Target, a DUF4911 domain-containing protein from unclassified Caudoviricetes (possibly a single domain of it): MLEFKIKCVRGRRMYKLFSFLREVLYGRGVISSTVIDWELGEITLSIFAPGEEETLTEEIKQYCEQHSSLTFLS

Starting nanobody, numbered sequentially rather than by an antibody scheme: EVQLVESGGGLVRAGGSLRLSCAASLRSFSSGIKTMGWFRQDPGKEREFVAAIFWGDGGTSYPDSVKGRFTISKDNARNAVYLQMNNLKPEDTAVYYCAVDLGGGSPSDDDIYWGQGTQVTVSS

Predicted complex (target, then binder):
């Protein structure tokens, strides 16, 4: 089980992040929990993805690196 | 071209219920919709997130302020979403906006479309 947090500018940026995370996790059949603090702009993910943890983590990190409004917080 | 048509707003007493509807008119592929949802706005403030539903698996998200009281649902055939709002409180008073994220996989965030809004007023 992996857990990590993403800091995001509030509003439509968080909505786009939600959309991206659901798409990438849904396509892999990943068991996850998502805690979203919409006021603070923080999303905490817990993922259970045996055999795919490094790949999913890298995809999510690269998405965050492509958006200046996002910060991957480990 | 995307057009969003919201309906279902109105005046209701505290404790009451309303159901909002939003239909997206798309000439392109229905696979263009990634997420639909609702935001709300008080005058002079930023739009506040209310609910979202992912088009793939129907996964939903809500802020704590509405969790347990509001339910978002979708109709894939109609490209529509609904927001069932129960146990309404005066602080739920706002203009409610439908939003659609078509998503292209691009780092750009310029493909969110908004409706014109529908007023919800909750009187005590």
């Amino acid at each position: 089980m992996l857990e990590f947090k993403i800091k995001c500018v509030r509003g439509r940026r968080m909505y786009k992040l939600f959309s991206f995370l659901r798409e990438v996790l849904y396509g892999r059949g990943v068991i996850s929990s998502t805690v979203i603090d919409w006021e603070l702009g923080e999303i905490t993910l817990s993922i259970f993805a045996p055999g795919e943890e490094e790949t999913l983590t890298e995809e999510i990190k690269q998405y965050c690196e492509q958006h200046s409004s996002l910060t991957f917080l480990s | 071209e995307v057009q969003l048509v919201e309906s279902g707003g109105g005046l209701v007493r505290a404790g009451g219920s309303l159901r909002l509807s939003c239909a997206a008119s798309l000439r392109s592929f229905s696979s263009g919709i990634k997420t639909m949802g609702w935001f709300r706005q008080d005058p002079g403030k930023e739009r506040e997130f209310v609910a979202a539903i992912f088009w793939g698996d129907g996964g939903t998200s809500y802020p704590d302020s509405v969790k347990g009281r509001f339910t978002i649902s979708k109709d894939n055939a109609r490209n529509a979403v609904y927001l069932q709002m129960n146990n309404l409180k005066p602080e739920d008073t706002a203009v409610y906006y439908c939003a659609v994220d078509l998503g292209g996989g691009s780092p750009s965030d310029d493909d969110i479309y908004w409706g014109q809004g529908t007023q919800v007023t909750v009187s005590s």

The site was a largely helical face of the target, with aromatic residues (Tyr15, Phe18, Tyr26, Trp38) lying among charged ones (Arg12, Arg13, Lys16, Arg22, Glu23). The nanobody met it with all three CDRs and part of its framework. All structures and binding outcomes here were computed, not measured. Every substitution was in the nanobody, and each candidate was built on and compared with the best design so far, the incumbent.

The first candidate was p.Gly37Lys in CDR1, where glycine made a backbone hydrogen bond to target Tyr15. It ranked far worse. No reliable pose emerged, probably because a long side chain had no room so close to Tyr15.

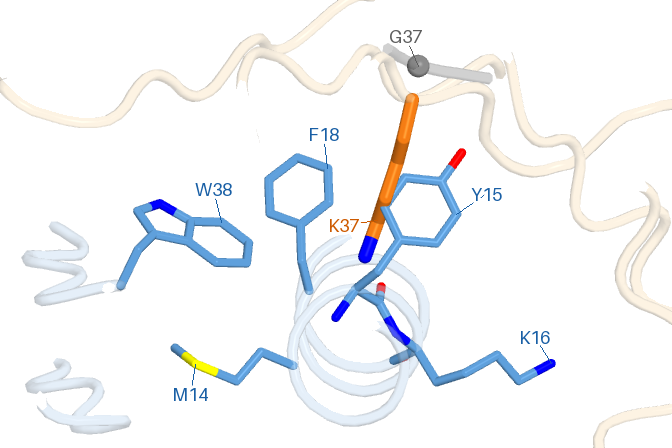
p.Gly37Lys laid onto the earlier pose near target Tyr15 and Phe18, with the old side chain gray, the new one orange and target residues blue. Throughout, dashed lines are the polar contacts of just the one model drawn; a bond that most other predictions lack is treated as absent in the text.

In CDR2, p.Phe54Ser replaced a ring that rested against target Arg22, Glu23 and Tyr26. Predicted binding was reduced. The complex could not be modelled with confidence, and serine may have been too small to cover that surface.

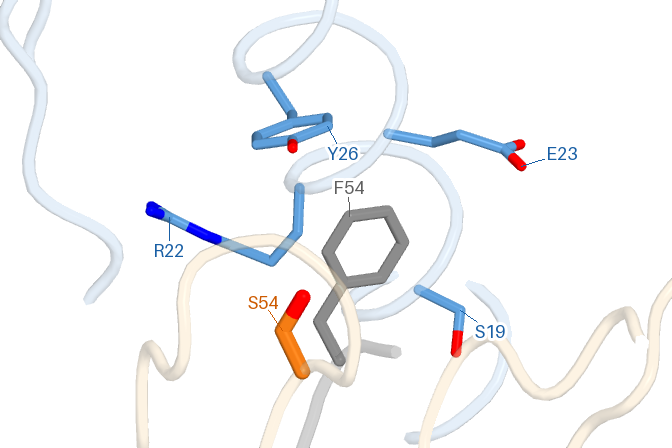
p.Phe54Ser beside target Arg22, Glu23 and Tyr26.

Next came p.Lys34Phe + p.Asp57Ser. Lys34 in CDR1 formed a salt bridge with target Glu23, while Asp57 in CDR2 paired with Arg22 and touched Tyr26. The candidate ranked far worse, with no dependable pose. Losing two charge pairs was a plausible cause, though their shares could not be separated.

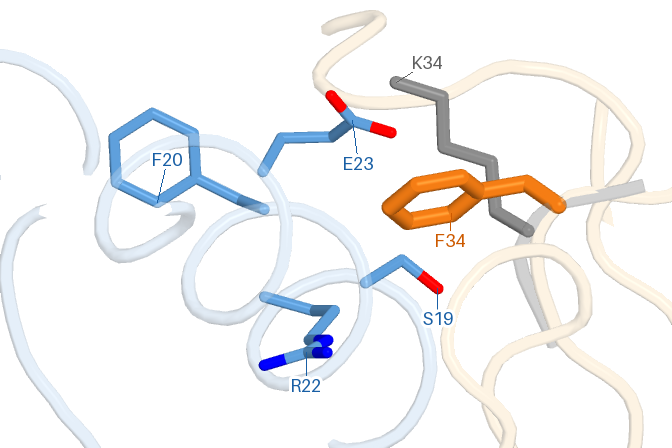
p.Lys34Phe near target Arg22 and Glu23.

With p.Phe54Asn + p.Asp57Phe, two residues contacting target Arg22 and Tyr26 changed together. Predicted binding was greatly reduced and the pose became uncertain. The lost ring, the lost salt bridge or both could have been responsible.

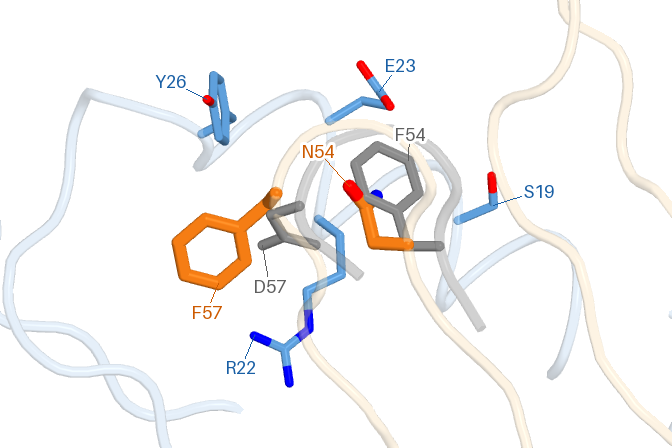
p.Phe54Asn + p.Asp57Phe facing target Arg22, Glu23 and Tyr26.

The substitution p.Thr35Leu altered a CDR1 residue that lay against target Tyr15 and Phe18, hydrogen bonding to Ser19 and, through its backbone, to Tyr15. This ranked better and became the incumbent. Leucine contacted all three without those hydrogen bonds, while nanobody Pro63 lost touch with target Trp38. A nonpolar side chain plausibly suited the two rings.

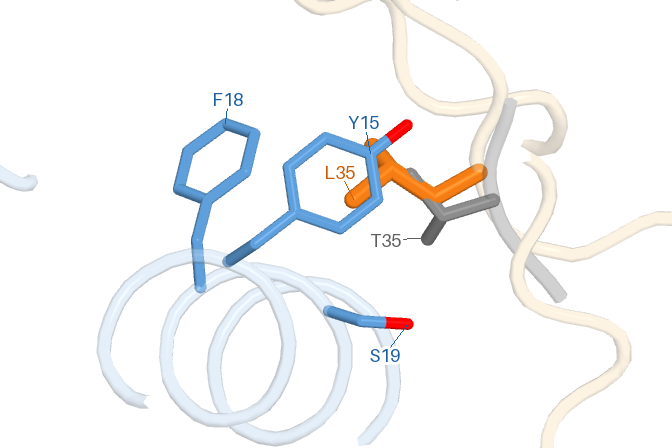
p.Thr35Leu against target Tyr15, Phe18 and Ser19.

On that background, p.Gly59Phe changed a CDR2 glycine that only grazed target Arg22. Predicted binding improved, and the substitution was kept. The ring settled against target Phe18 and Arg22, apparently filling vacant space with a surface suited to both aromatic and arginine neighbours.

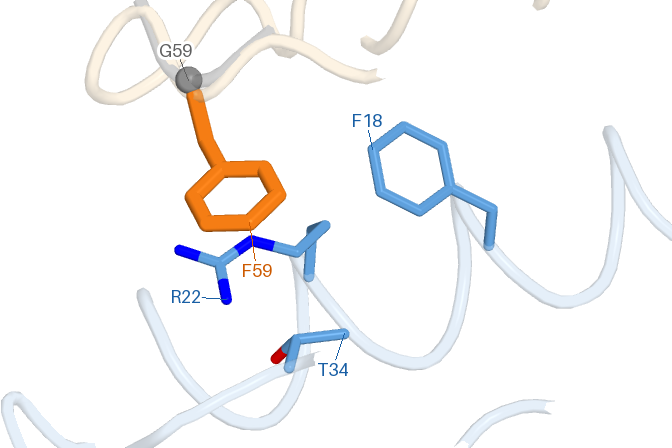
p.Gly59Phe near target Phe18, Arg22 and Thr34.

In CDR3, p.Asp101Leu replaced an aspartate that made a salt bridge to target Lys16 and a hydrogen bond to Ser19. It ranked far below the incumbent and gave no trustworthy pose. Leucine is similar in size but can make neither interaction, which suggested that the polar chemistry mattered.

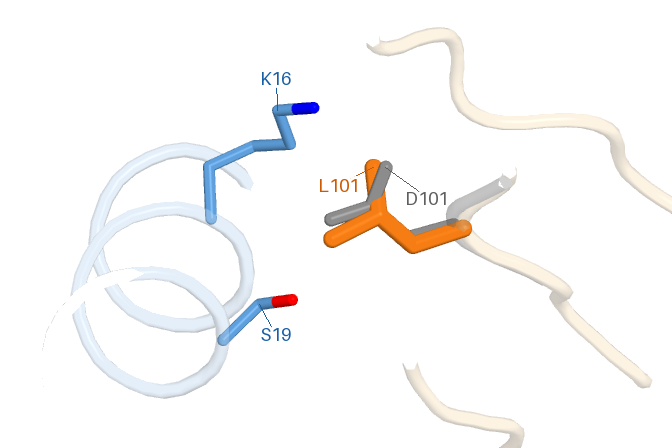
p.Asp101Leu laid onto the earlier pose beside target Lys16 and Ser19.

Another candidate combined p.Phe54His + p.Pro107Asp. Phe54 still lay on target Arg22, Glu23 and Tyr26, and Pro107 in CDR3 on Tyr63 and His67. Predicted binding was essentially unchanged, so the incumbent stayed. Histidine kept the Arg22 and Tyr26 contacts and hydrogen bonded to Glu23. Asp107 made only glancing contacts, and nanobody Gly56 lost its backbone bond to Tyr26. Gains and losses may have cancelled.

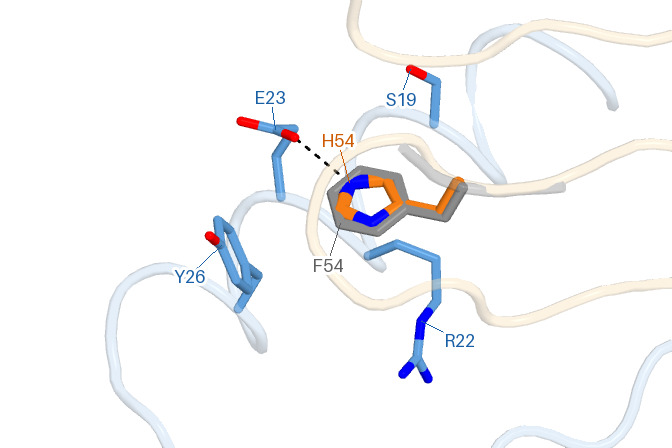
p.Phe54His beside target Arg22, Glu23 and Tyr26.

At p.Gly105Arg, the original CDR3 glycine scarcely reached target Tyr63. The candidate ranked about level and was not adopted. Arginine found no stable partner, which probably explained the lack of effect.

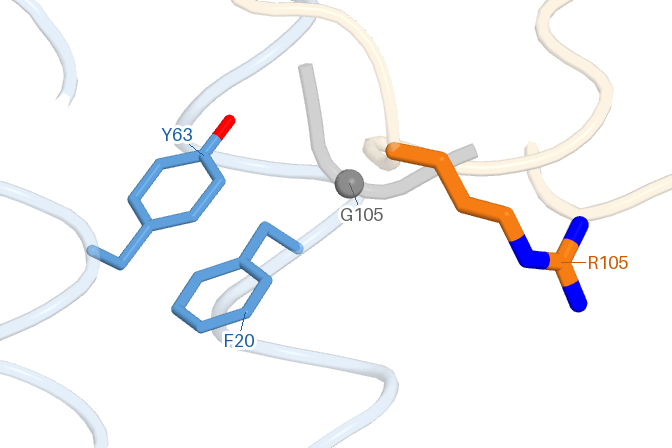
p.Gly105Arg near target Phe20 and Tyr63.

Further along CDR3, p.Ile112Tyr replaced a side chain nestled against target Arg12, Tyr15 and Lys16. Predicted binding was sharply reduced. Tyrosine still touched Tyr15 and Lys16 and hydrogen bonded to the Arg12 backbone, but framework Phe39 and Trp114 lost their contacts with target Gly11 and Arg12. The larger ring may have wedged the surfaces apart.

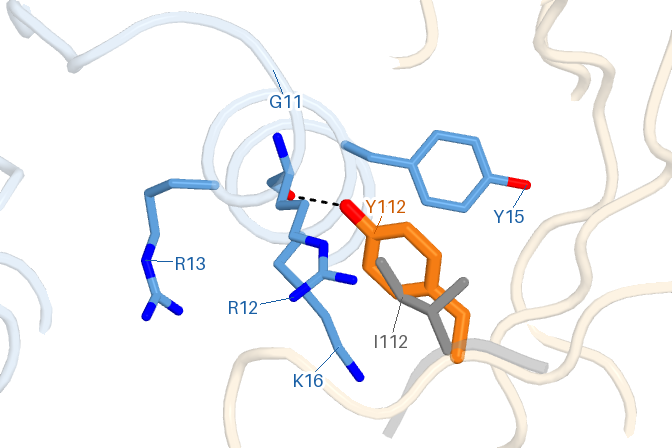
p.Ile112Tyr among target Arg12, Tyr15 and Lys16.

Then came p.Ser61Phe in CDR2, where serine touched target Phe18 and Trp38 and hydrogen bonded to the latter. It ranked far worse. The pose shifted, putting the ring against target Phe18 and Ile31. Nanobody Phe54 gained a contact with Ser19, but Lys34, Leu35 and Phe49 lost theirs with target Glu23, Phe18 and Trp38, respectively. The ring seemed to fit only by displacing the binder.

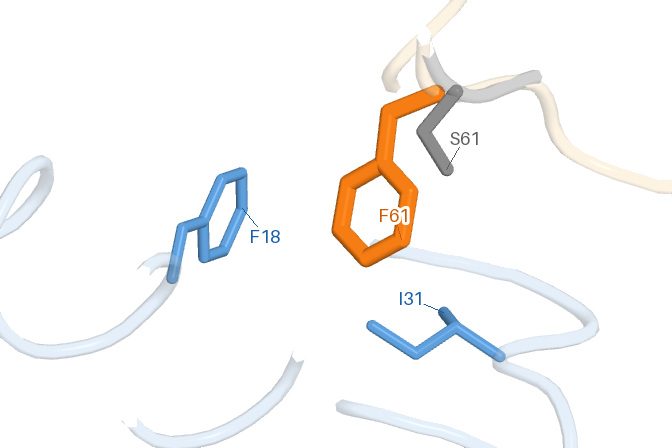
p.Ser61Phe near target Phe18 and Ile31, with the old binder laid onto the new pose.

The substitution p.Asp57Tyr exchanged the acid that paired with target Arg22 and touched Tyr26. Predicted binding was heavily reduced, and no confident model resulted. Made alone, this change pointed to a need for the charge, the small size or both, in line with the two earlier pairs that removed Asp57.

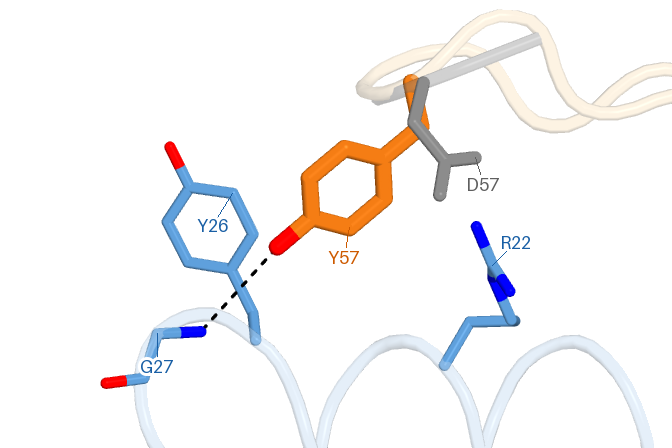
p.Asp57Tyr beside target Arg22 and Tyr26.

Back in CDR1, p.Leu35Phe put a ring where leucine met target Tyr15, Phe18 and Ser19. The result ranked much worse, without a settled pose. The space was probably too tight for a rigid aromatic group.

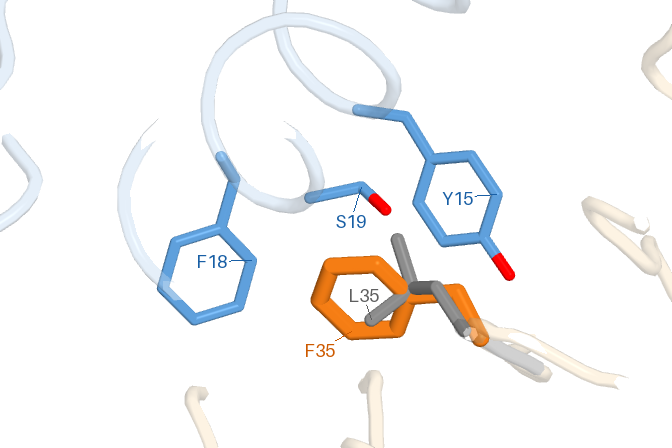
p.Leu35Phe against target Tyr15, Phe18 and Ser19.

With p.Phe54Ile, a branched aliphatic side chain replaced the ring on target Arg22, Glu23 and Tyr26. Predicted binding was greatly reduced. Isoleucine contacted Phe18 and Arg22, while nanobody Gly56 and Asp57 both lost hold of Tyr26. Loosening that edge of the interface may have been the cost.

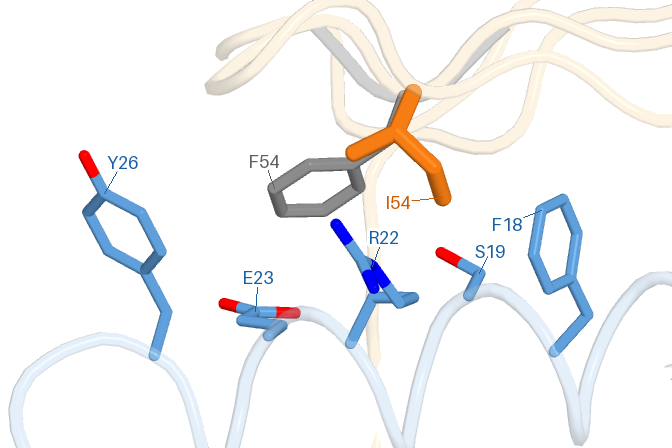
p.Phe54Ile near target Phe18, Arg22 and Tyr26.

Candidate p.Leu35Trp again changed the leucine touching target Tyr15, Phe18 and Ser19. It ranked far worse and could not be placed reliably. As with phenylalanine, crowding was the likely reason.

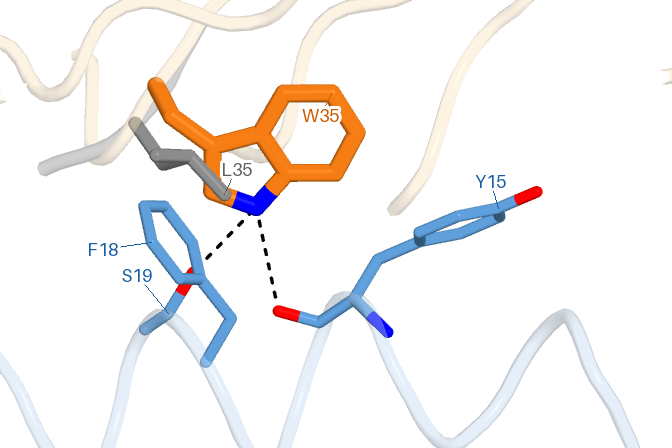
p.Leu35Trp against target Tyr15, Phe18 and Ser19.

The reversion p.Leu35Thr restored the starting residue at that same spot, now with Phe59 present. Predicted binding was about unchanged, and leucine was retained. Threonine kept the contacts with target Tyr15 and Phe18 and regained the Ser19 hydrogen bond, while nanobody Phe54 picked up Phe18. Leucine's earlier advantage therefore seemed to depend on its surroundings.

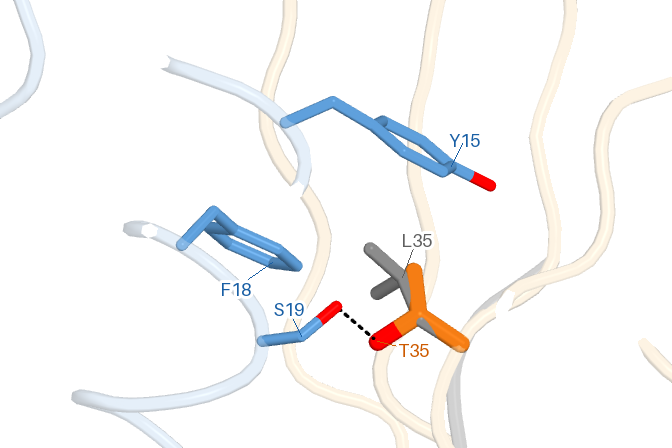
p.Leu35Thr against target Tyr15, Phe18 and Ser19.

In p.Phe54Thr + p.Gly105Arg, the ring on target Arg22, Glu23 and Tyr26 changed along with the glycine skimming Tyr63. The pair ranked better and became the incumbent. Thr54 touched target Phe18 and Arg22. Arg105 now lay on Phe20, formed a salt bridge with Glu59 and made a backbone hydrogen bond to Gln66, despite the like charge of target Arg28 nearby. Nanobody Pro107 gained contacts with Arg13 and Gln66, and Asp101 with Ser19, while Gly56, Ser61 and Ile112 lost theirs with target Tyr26, Phe18 and Tyr15, respectively. CDR3 appeared better anchored, but Arg105 alone had made no difference and Thr54 was never tried alone, so the credit belonged to the pair.

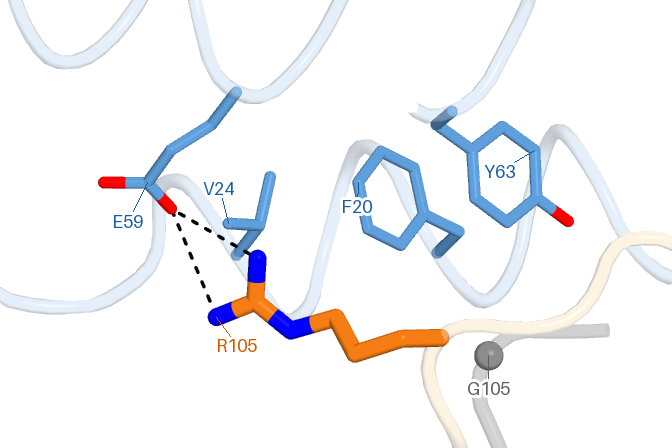
p.Gly105Arg near target Phe20, Glu59 and Tyr63.

From there, p.Asp101Ser + p.Arg105Ser removed the side chains that paired with target Lys16 and Glu59 and also touched Ser19 and Phe20. Predicted binding was drastically reduced, leaving no credible pose. Two CDR3 salt bridges were removed at once, so neither could be singled out.

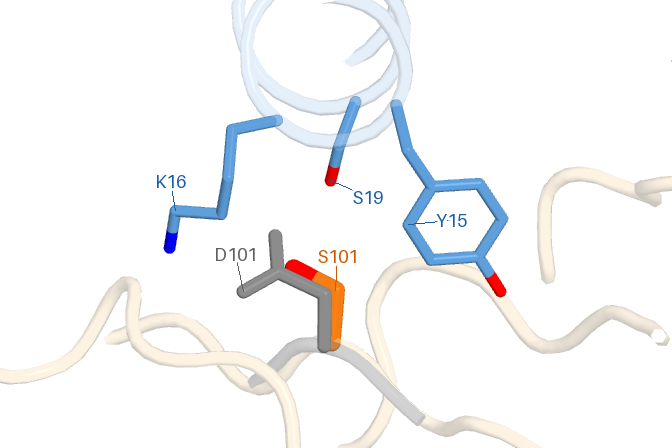
p.Asp101Ser laid onto the earlier pose near target Lys16 and Ser19.

The combination p.Asp101Gln + p.Gly104Val changed the partner of target Lys16 and Ser19 and a CDR3 glycine that brushed Phe20 and Tyr63. It ranked far worse, and its pose was unresolved. Glutamine's lack of charge fitted the other results at position 101, although valine could also have strained the loop.

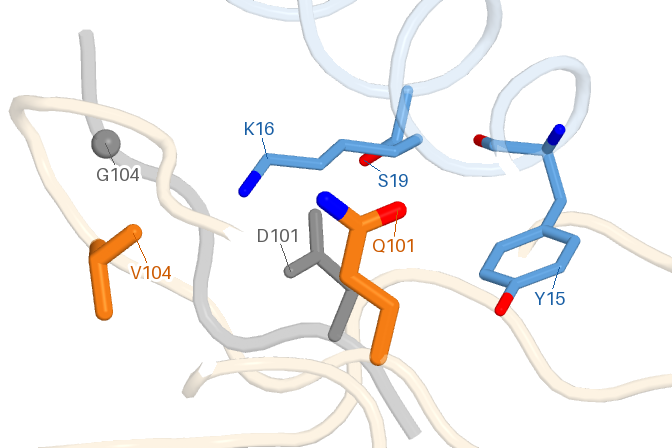
p.Asp101Gln + p.Gly104Val, with target Tyr15, Lys16 and Ser19.

The best design overall carried p.Thr35Leu + p.Phe54Thr + p.Gly59Phe + p.Gly105Arg. It ranked far better than the start and had a confidently predicted interface.

Final nanobody: EVQLVESGGGLVRAGGSLRLSCAASLRSFSSGIKLMGWFRQDPGKEREFVAAITWGDGFTSYPDSVKGRFTISKDNARNAVYLQMNNLKPEDTAVYYCAVDLGGRSPSDDDIYWGQGTQVTVSS

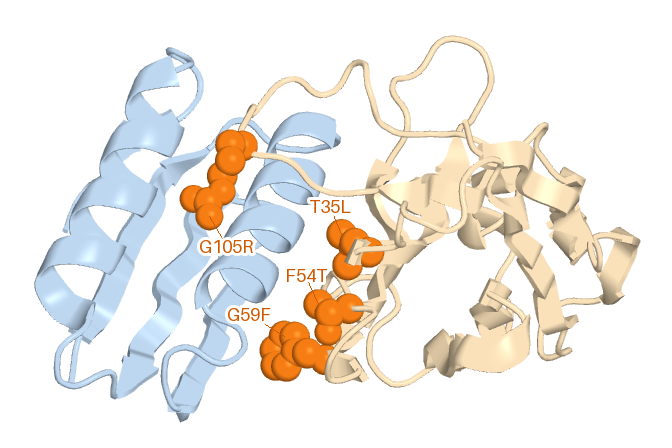
The whole final complex, with the target pale blue, the nanobody pale orange and side chains that differ from the start as orange spheres.

For this target, the predictions favored a snug fit around its Tyr15 and Phe18. On the nanobody, that meant glycine at 37, leucine or threonine at 35, serine at 61 beside target Trp38, and isoleucine at 112. Phenylalanine at 59, over target Phe18 and Arg22, was the one added ring that improved the ranking.

Around that core they favored complementary charge, above all nanobody Asp101 against target Lys16 and Asp57 against Arg22. Nanobody Asp109 and Asp111 also paired with the target's basic patch at Arg12, Arg13 and Lys16, but were never varied. Arg105 reached target Glu59 and was favored only alongside Thr54. Position 54 followed no simple size rule, since phenylalanine, histidine and threonine each served in some context while serine and isoleucine ranked worse. The predictions argued most clearly against replacing Asp57 or Asp101 with neutral residues, putting lysine at 37, or placing aromatic rings at 35, 61 or 112.